How can a binder cover greasy side chains and exposed backbone while also accommodating the acidic groups beside them? That is the problem posed by this mostly β-strand site on sporulation protein YabP from an Oscillospiraceae bacterium. All structures and binding effects here are inferred by computation, not observed.

The target sequence, which may be one domain of the protein: MDGGVFMQNNSIAAPQNIVMENRKNLRVSGVKDIDSFTETRIVLSTIMGELVIRGEDLHVTALDAETGDFSMTGNISSCVYSRKSVMDGPIKKLFR

The starting binder, a nanobody: EVQLVESGGGLVQAGGSLRLSCVASGITISIVTMAWYRQPPGNERDWVATIIYRRINYADSVKGRFTVSRDNAKNTLYLQMNSLEPEDTATYYCWDALNDIWGQGTLVTVSS

Residues are numbered sequentially along each chain, not by an antibody scheme. Every edit is to the binder, and each mutant is built from and compared with the current lead, initially the starting nanobody.

We begin with Thr33 to Leu in CDR1 and Tyr53 to His in CDR2. Thr33 hydrogen-bonds to the backbone of target Val60 and Thr61, while Tyr53 hydrogen-bonds to target Asp33 and rests against Ile34 and Leu63. Binding-wise, the mutant is predicted to be impaired. It has no reliable pose, and the fault cannot be assigned to either edit alone.

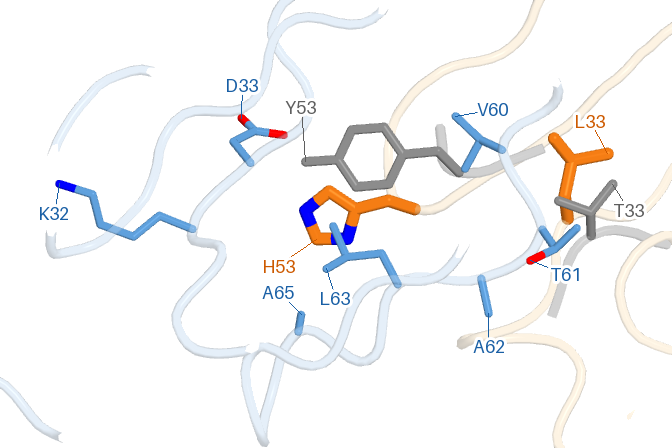
Thr33 to Leu and Tyr53 to His near target Asp33, Val60, Thr61 and Leu63, with old side chains gray, new ones orange and target residues blue. Only one of the repeated predictions is pictured each time, with dashes for its possible hydrogen bonds; a bond that most other predictions lack is treated as absent in the text.

Next is Ile31 to Lys in CDR1. The isoleucine lies against target Leu63 and Asp64 and shares a backbone hydrogen bond with Leu63. The model suggests that this mutant binds more strongly, and it becomes the current lead. Lysine keeps the backbone bond and adds salt bridges to target Asp64 and Glu66, while binder Ile52 gains contact with target Ala62. A positive charge on a flexible chain seems to suit this acidic corner.

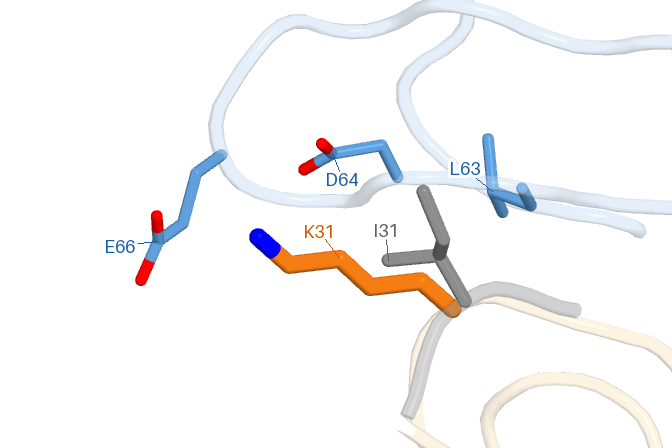
Ile31 to Lys beside target Leu63, Asp64 and Glu66.

Lys31 to Arg then changes the group that pairs with those acids. In terms of predicted binding, this is a long step backward from the current lead. No dependable pose emerges, so charge alone appears insufficient. Arginine's broad, flat tip may not fit where lysine's small amine does.

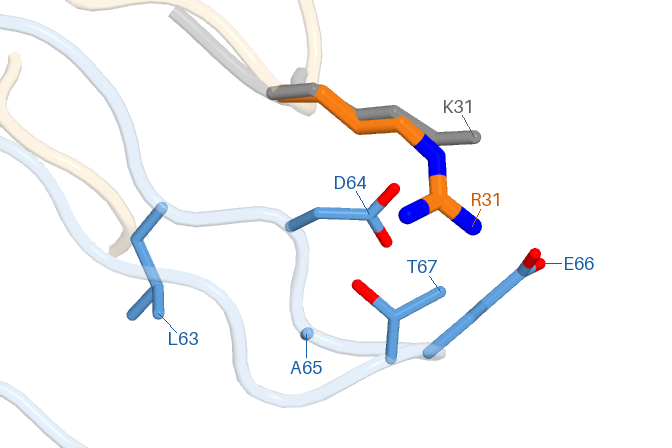
Lys31 to Arg, laid onto the earlier design's pose, near target Leu63, Asp64 and Glu66.

In CDR2, Ile52 to Trp enlarges a side chain nestled among target Ile34, Phe37, Val60 and Ala62. The computed change in binding is a large decrease, and the binder has no settled placement. Isoleucine probably fills this hydrophobic space already, leaving no room for an indole ring.

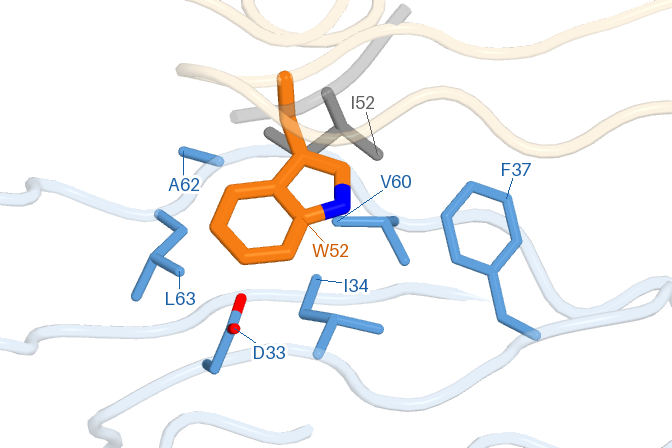
Ile52 to Trp among target Ile34, Phe37, Val60 and Ala62.

Val32 to Leu and Thr33 to Gly come together in CDR1. Val32 only grazes target Thr61 and Ala62, whereas Thr33 sits against Thr61 and pairs with its backbone. With these edits, the modelled hold on the target weakens sharply and the pose becomes uncertain. Glycine may sacrifice packing and loosen the loop, or leucine may crowd it.

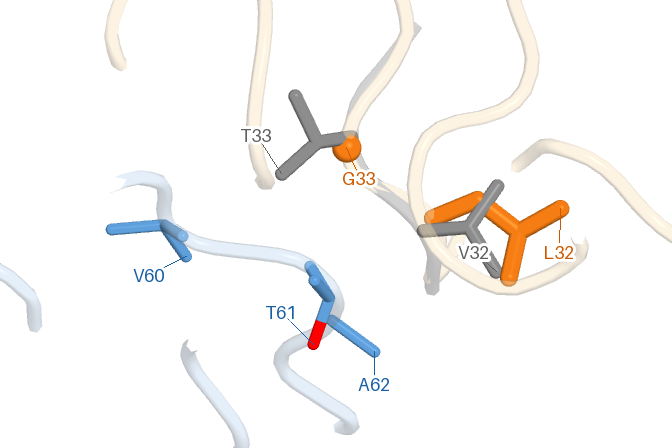
Val32 to Leu and Thr33 to Gly opposite target Val60, Thr61 and Ala62.

Asn57 to His alters a CDR2 residue that leans on target Phe37. Owing to this edit, the predicted complex weakens. Histidine still touches Phe37, but binder Ile52 loses contact with target Ala62. The rigid ring may shift the loop without offering anything in return.

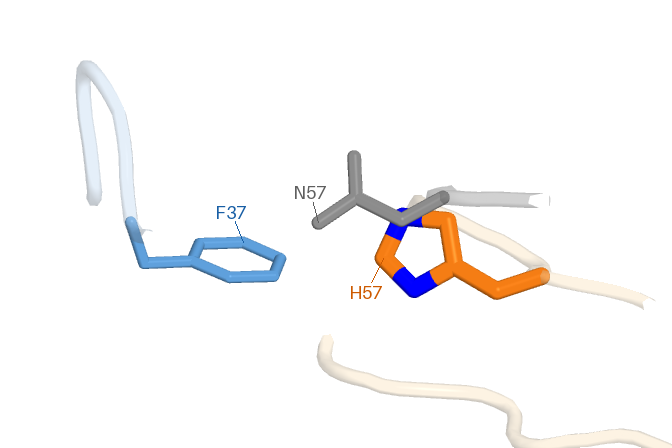
Asn57 to His beside target Phe37.

Another mutant combines Arg54 to Leu in CDR2 with Ala97 to Thr in CDR3. Arg54 forms a salt bridge with target Asp33, and Ala97 just brushes target Val60 and Thr61. Binding is predicted to be severely impaired, with no credible pose. Removing a polar partner for target Asp33 could be responsible, as could extra bulk at binder position 97.

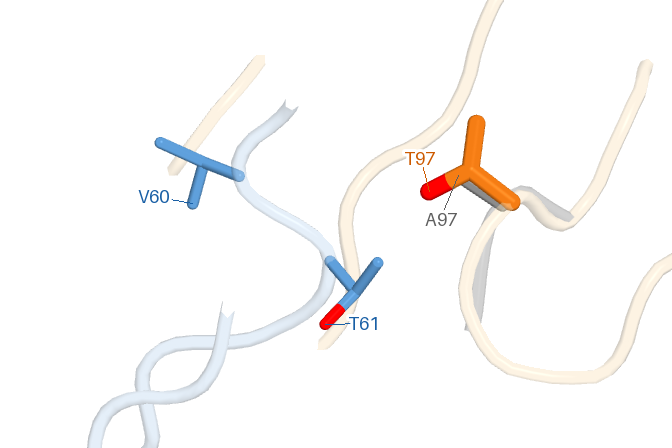
Ala97 to Thr, laid onto the earlier design's pose, near target Val60 and Thr61.

Lys31 to Leu puts a hydrocarbon in place of the side chain bridging to target Asp64 and Glu66. This mutant is expected to bind much less strongly, and it cannot be placed with confidence. Leucine cannot pair with the acids, but the original isoleucine held a pose without doing so, which suggests that shape matters too.

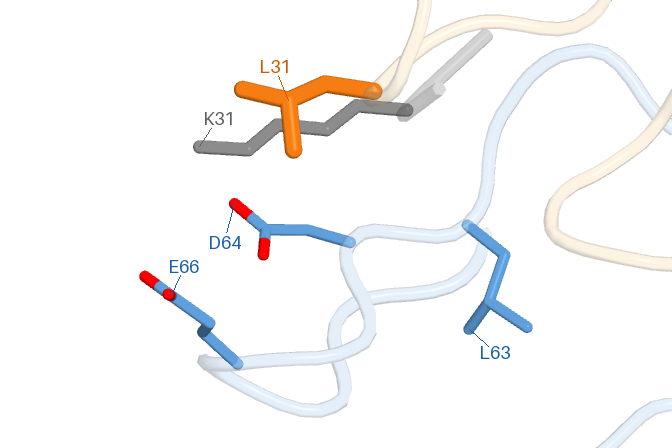
Lys31 to Leu near target Leu63, Asp64 and Glu66.

Thr33 to Trp is paired with Tyr53 to Gln. Thr33 lies along target Val60 and Thr61, and in the current lead Tyr53 covers target Asp33, Leu63 and Ala65. For computed binding, the pair is a major step backward, and no clear pose remains. Tryptophan may be too large beside the strand, or glutamine may poorly replace the aromatic face.

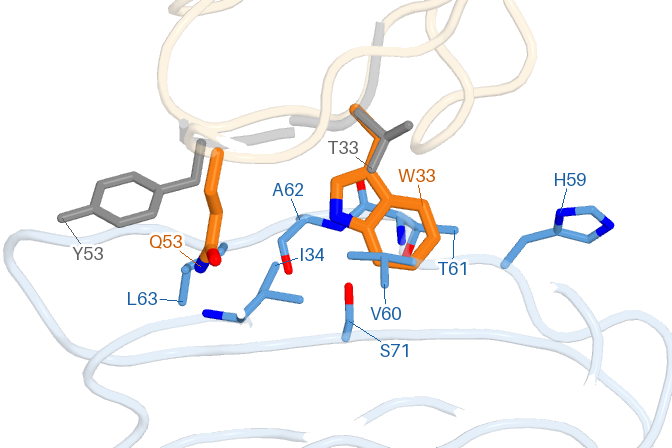
Thr33 to Trp and Tyr53 to Gln, laid onto the earlier design's pose, near target Val60, Thr61 and Leu63.

Arg54 to His, on its own, replaces the side chain salt-bridged to target Asp33. The calculation shows essentially no change in binding, so the current lead keeps its arginine. Histidine hydrogen-bonds to the same aspartate, suggesting that a polar partner can serve here without a full charge.

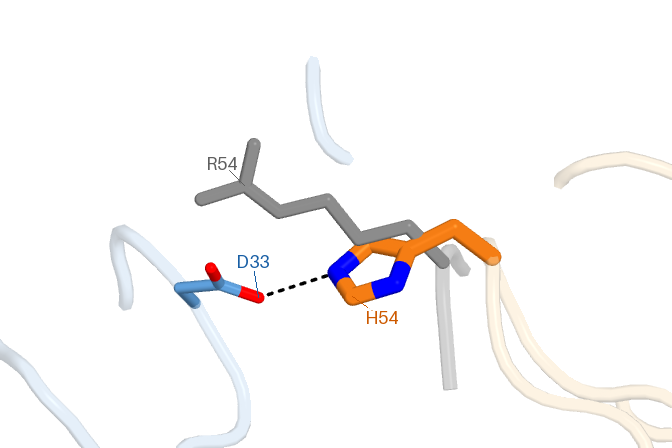
Arg54 to His beside target Asp33.

Thr33 to Glu introduces an acid where threonine touches target Thr61 and hydrogen-bonds to the backbone of Val60. When this edit is applied, predicted binding weakens greatly and the pose is in doubt. A carboxylate would probably be partly buried here, facing backbone oxygen that it cannot hydrogen-bond to.

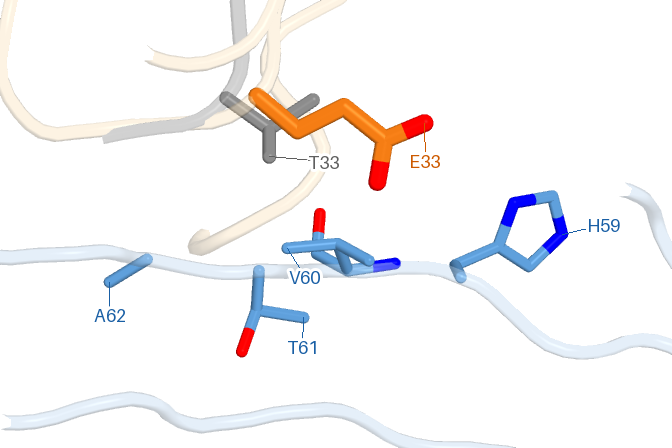
Thr33 to Glu opposite target His59, Val60, Thr61 and Ala62.

Thr33 to Arg brings the opposite charge to the same contact with target Val60 and Thr61. As a result, the modelled complex weakens drastically, again without a trustworthy pose. Taken with glutamate, this suggests that the spot tolerates long, charged side chains poorly, whatever their sign.

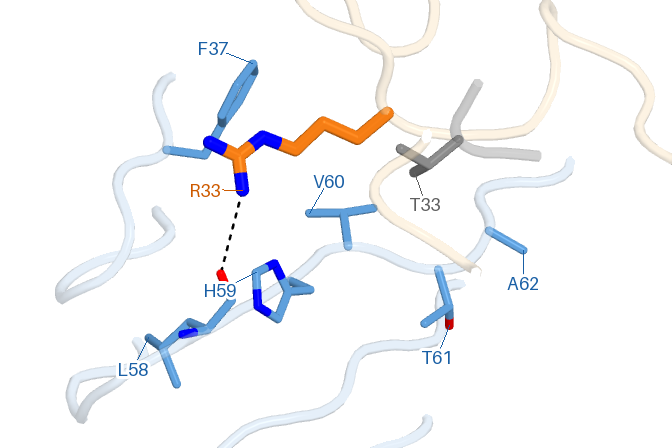
Thr33 to Arg near target Phe37, Val60 and Thr61.

Asn57 to Gln lengthens the amide resting on target Phe37 by one methylene. Predicted binding is improved, and this mutant, carrying Lys31 and Gln57, becomes the current lead. Glutamine keeps the packing and adds a hydrogen bond to the backbone of Phe37. It apparently has a reach that asparagine and histidine lack.

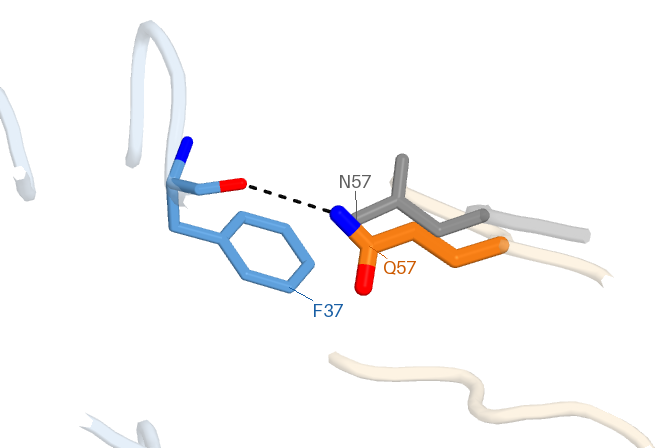
Asn57 to Gln beside target Phe37.

Lys31 to Asp reverses the charge of a residue that, in this lead, lies against target Asp64 and forms a salt bridge with it. The mutant is computed to bind far less strongly and finds no convincing pose. Repulsion from target Asp64 and nearby Glu66 is the likely reason.

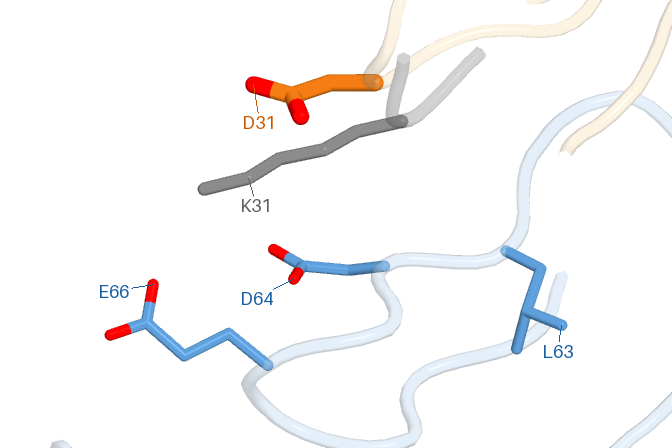
Lys31 to Asp near target Leu63, Asp64 and Glu66.

Arg55 to Ile changes a well-connected CDR2 residue. The arginine forms a salt bridge with target Asp33, hydrogen-bonds to the backbone of Ile34, and lies across Asp35 and Phe37. In terms of expected binding, the edit is a step backward. Isoleucine retains only the Phe37 contact, so the polar tip of arginine seems to contribute something that hydrophobic packing cannot replace.

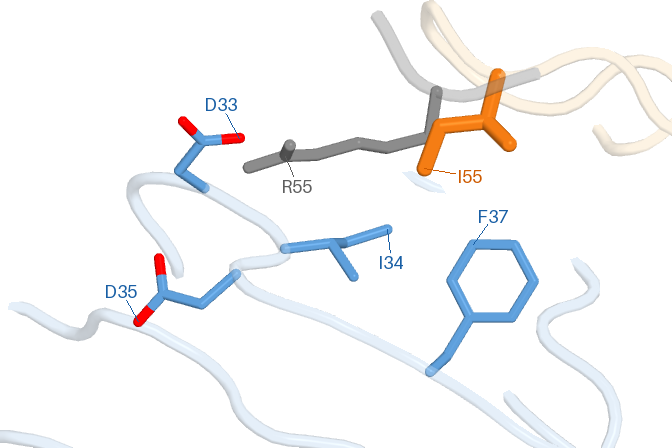
Arg55 to Ile near target Asp33, Ile34, Asp35 and Phe37.

Asp100 to Asn removes a charge from a CDR3 position with no steady target contact. The predicted change in binding is negligible, and the current lead stays as it is. Asparagine makes no lasting contact either, which probably explains the indifference.

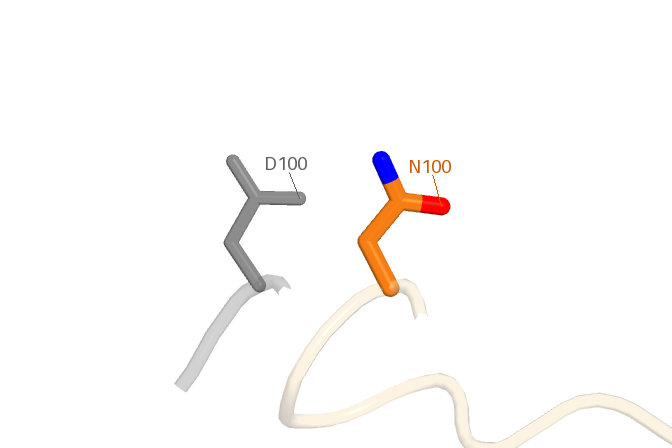
Asp100 to Asn, with no target residue close enough to be drawn.

Thr33 to Leu is now combined with Asp100 to Asn. Thr33 hydrogen-bonds to the backbone of target Val60 and Thr61, while Asp100 stays clear of the target. With both edits applied, modelled binding strengthens, and the mutant becomes the current lead. Leucine gives up the hydroxyl's hydrogen bonds, but keeps the main-chain pairing with Thr61 and packs against both Val60 and Thr61. Elsewhere, binder Thr50 meets target Phe37, and binder Arg55 gains a salt bridge to target Asp35.

Since Asn100 alone made little difference, the gain probably comes from a snug hydrophobic fit of Leu33. The earlier loss with Leu33 may therefore reflect its partner edit, Tyr53 to His, although that mutant also lacked Lys31 and Gln57.

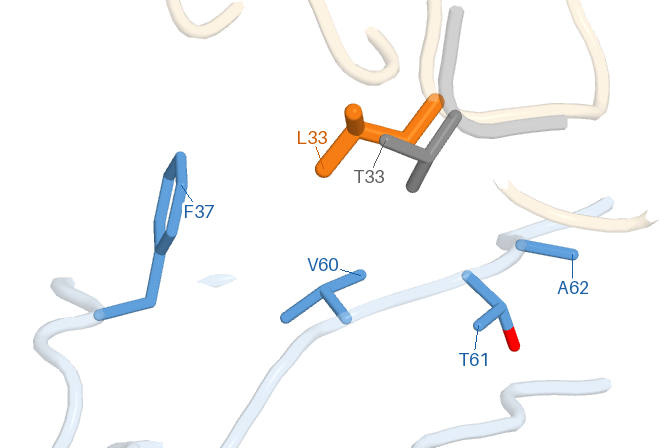
Thr33 to Leu near target Phe37, Val60, Thr61 and Ala62.

This lead is the best design overall, carrying Ile31 to Lys, Thr33 to Leu, Asn57 to Gln and Asp100 to Asn. It is predicted to bind far better than the starting nanobody, with a confidently modelled interface.

Its sequence: EVQLVESGGGLVQAGGSLRLSCVASGITISKVLMAWYRQPPGNERDWVATIIYRRIQYADSVKGRFTVSRDNAKNTLYLQMNSLEPEDTATYYCWDALNNIWGQGTLVTVSS

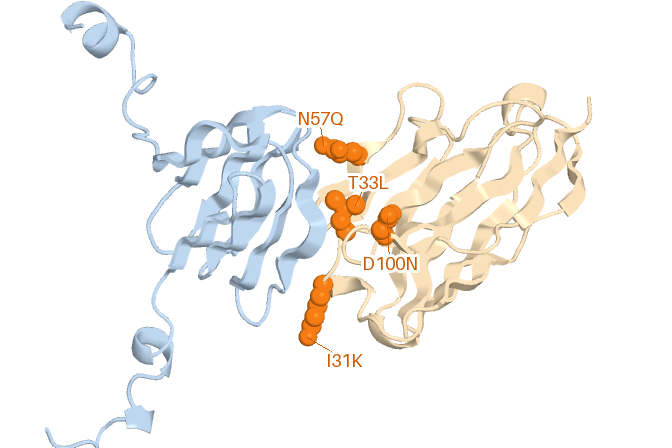
The whole final complex, with the target pale blue, the binder pale orange and the side chains that differ from the start shown as orange spheres.

For this target, the predictions favor a closely fitted hydrophobic center with polar partners around it. Binder positions 31 and 33 pair with the backbone of target Leu63 and Thr61. Their preferred side chains are lysine at 31, facing target Asp64, and leucine at 33, covering target Val60 and Thr61. Binder Ile52 fills the hydrophobic patch around target Phe37, with Tyr53 and Leu98 packing nearby. Target Asp33 and Asp35 are well served by arginine at binder position 55 and arginine or histidine at 54, while glutamine at 57 reaches the backbone of target Phe37.

The predictions disfavor arginine, leucine or aspartate at binder position 31, long charged side chains at 33, tryptophan at 52, isoleucine at 55 and histidine at 57. They also suggest caution in replacing Tyr53, although it was only ever changed alongside another residue.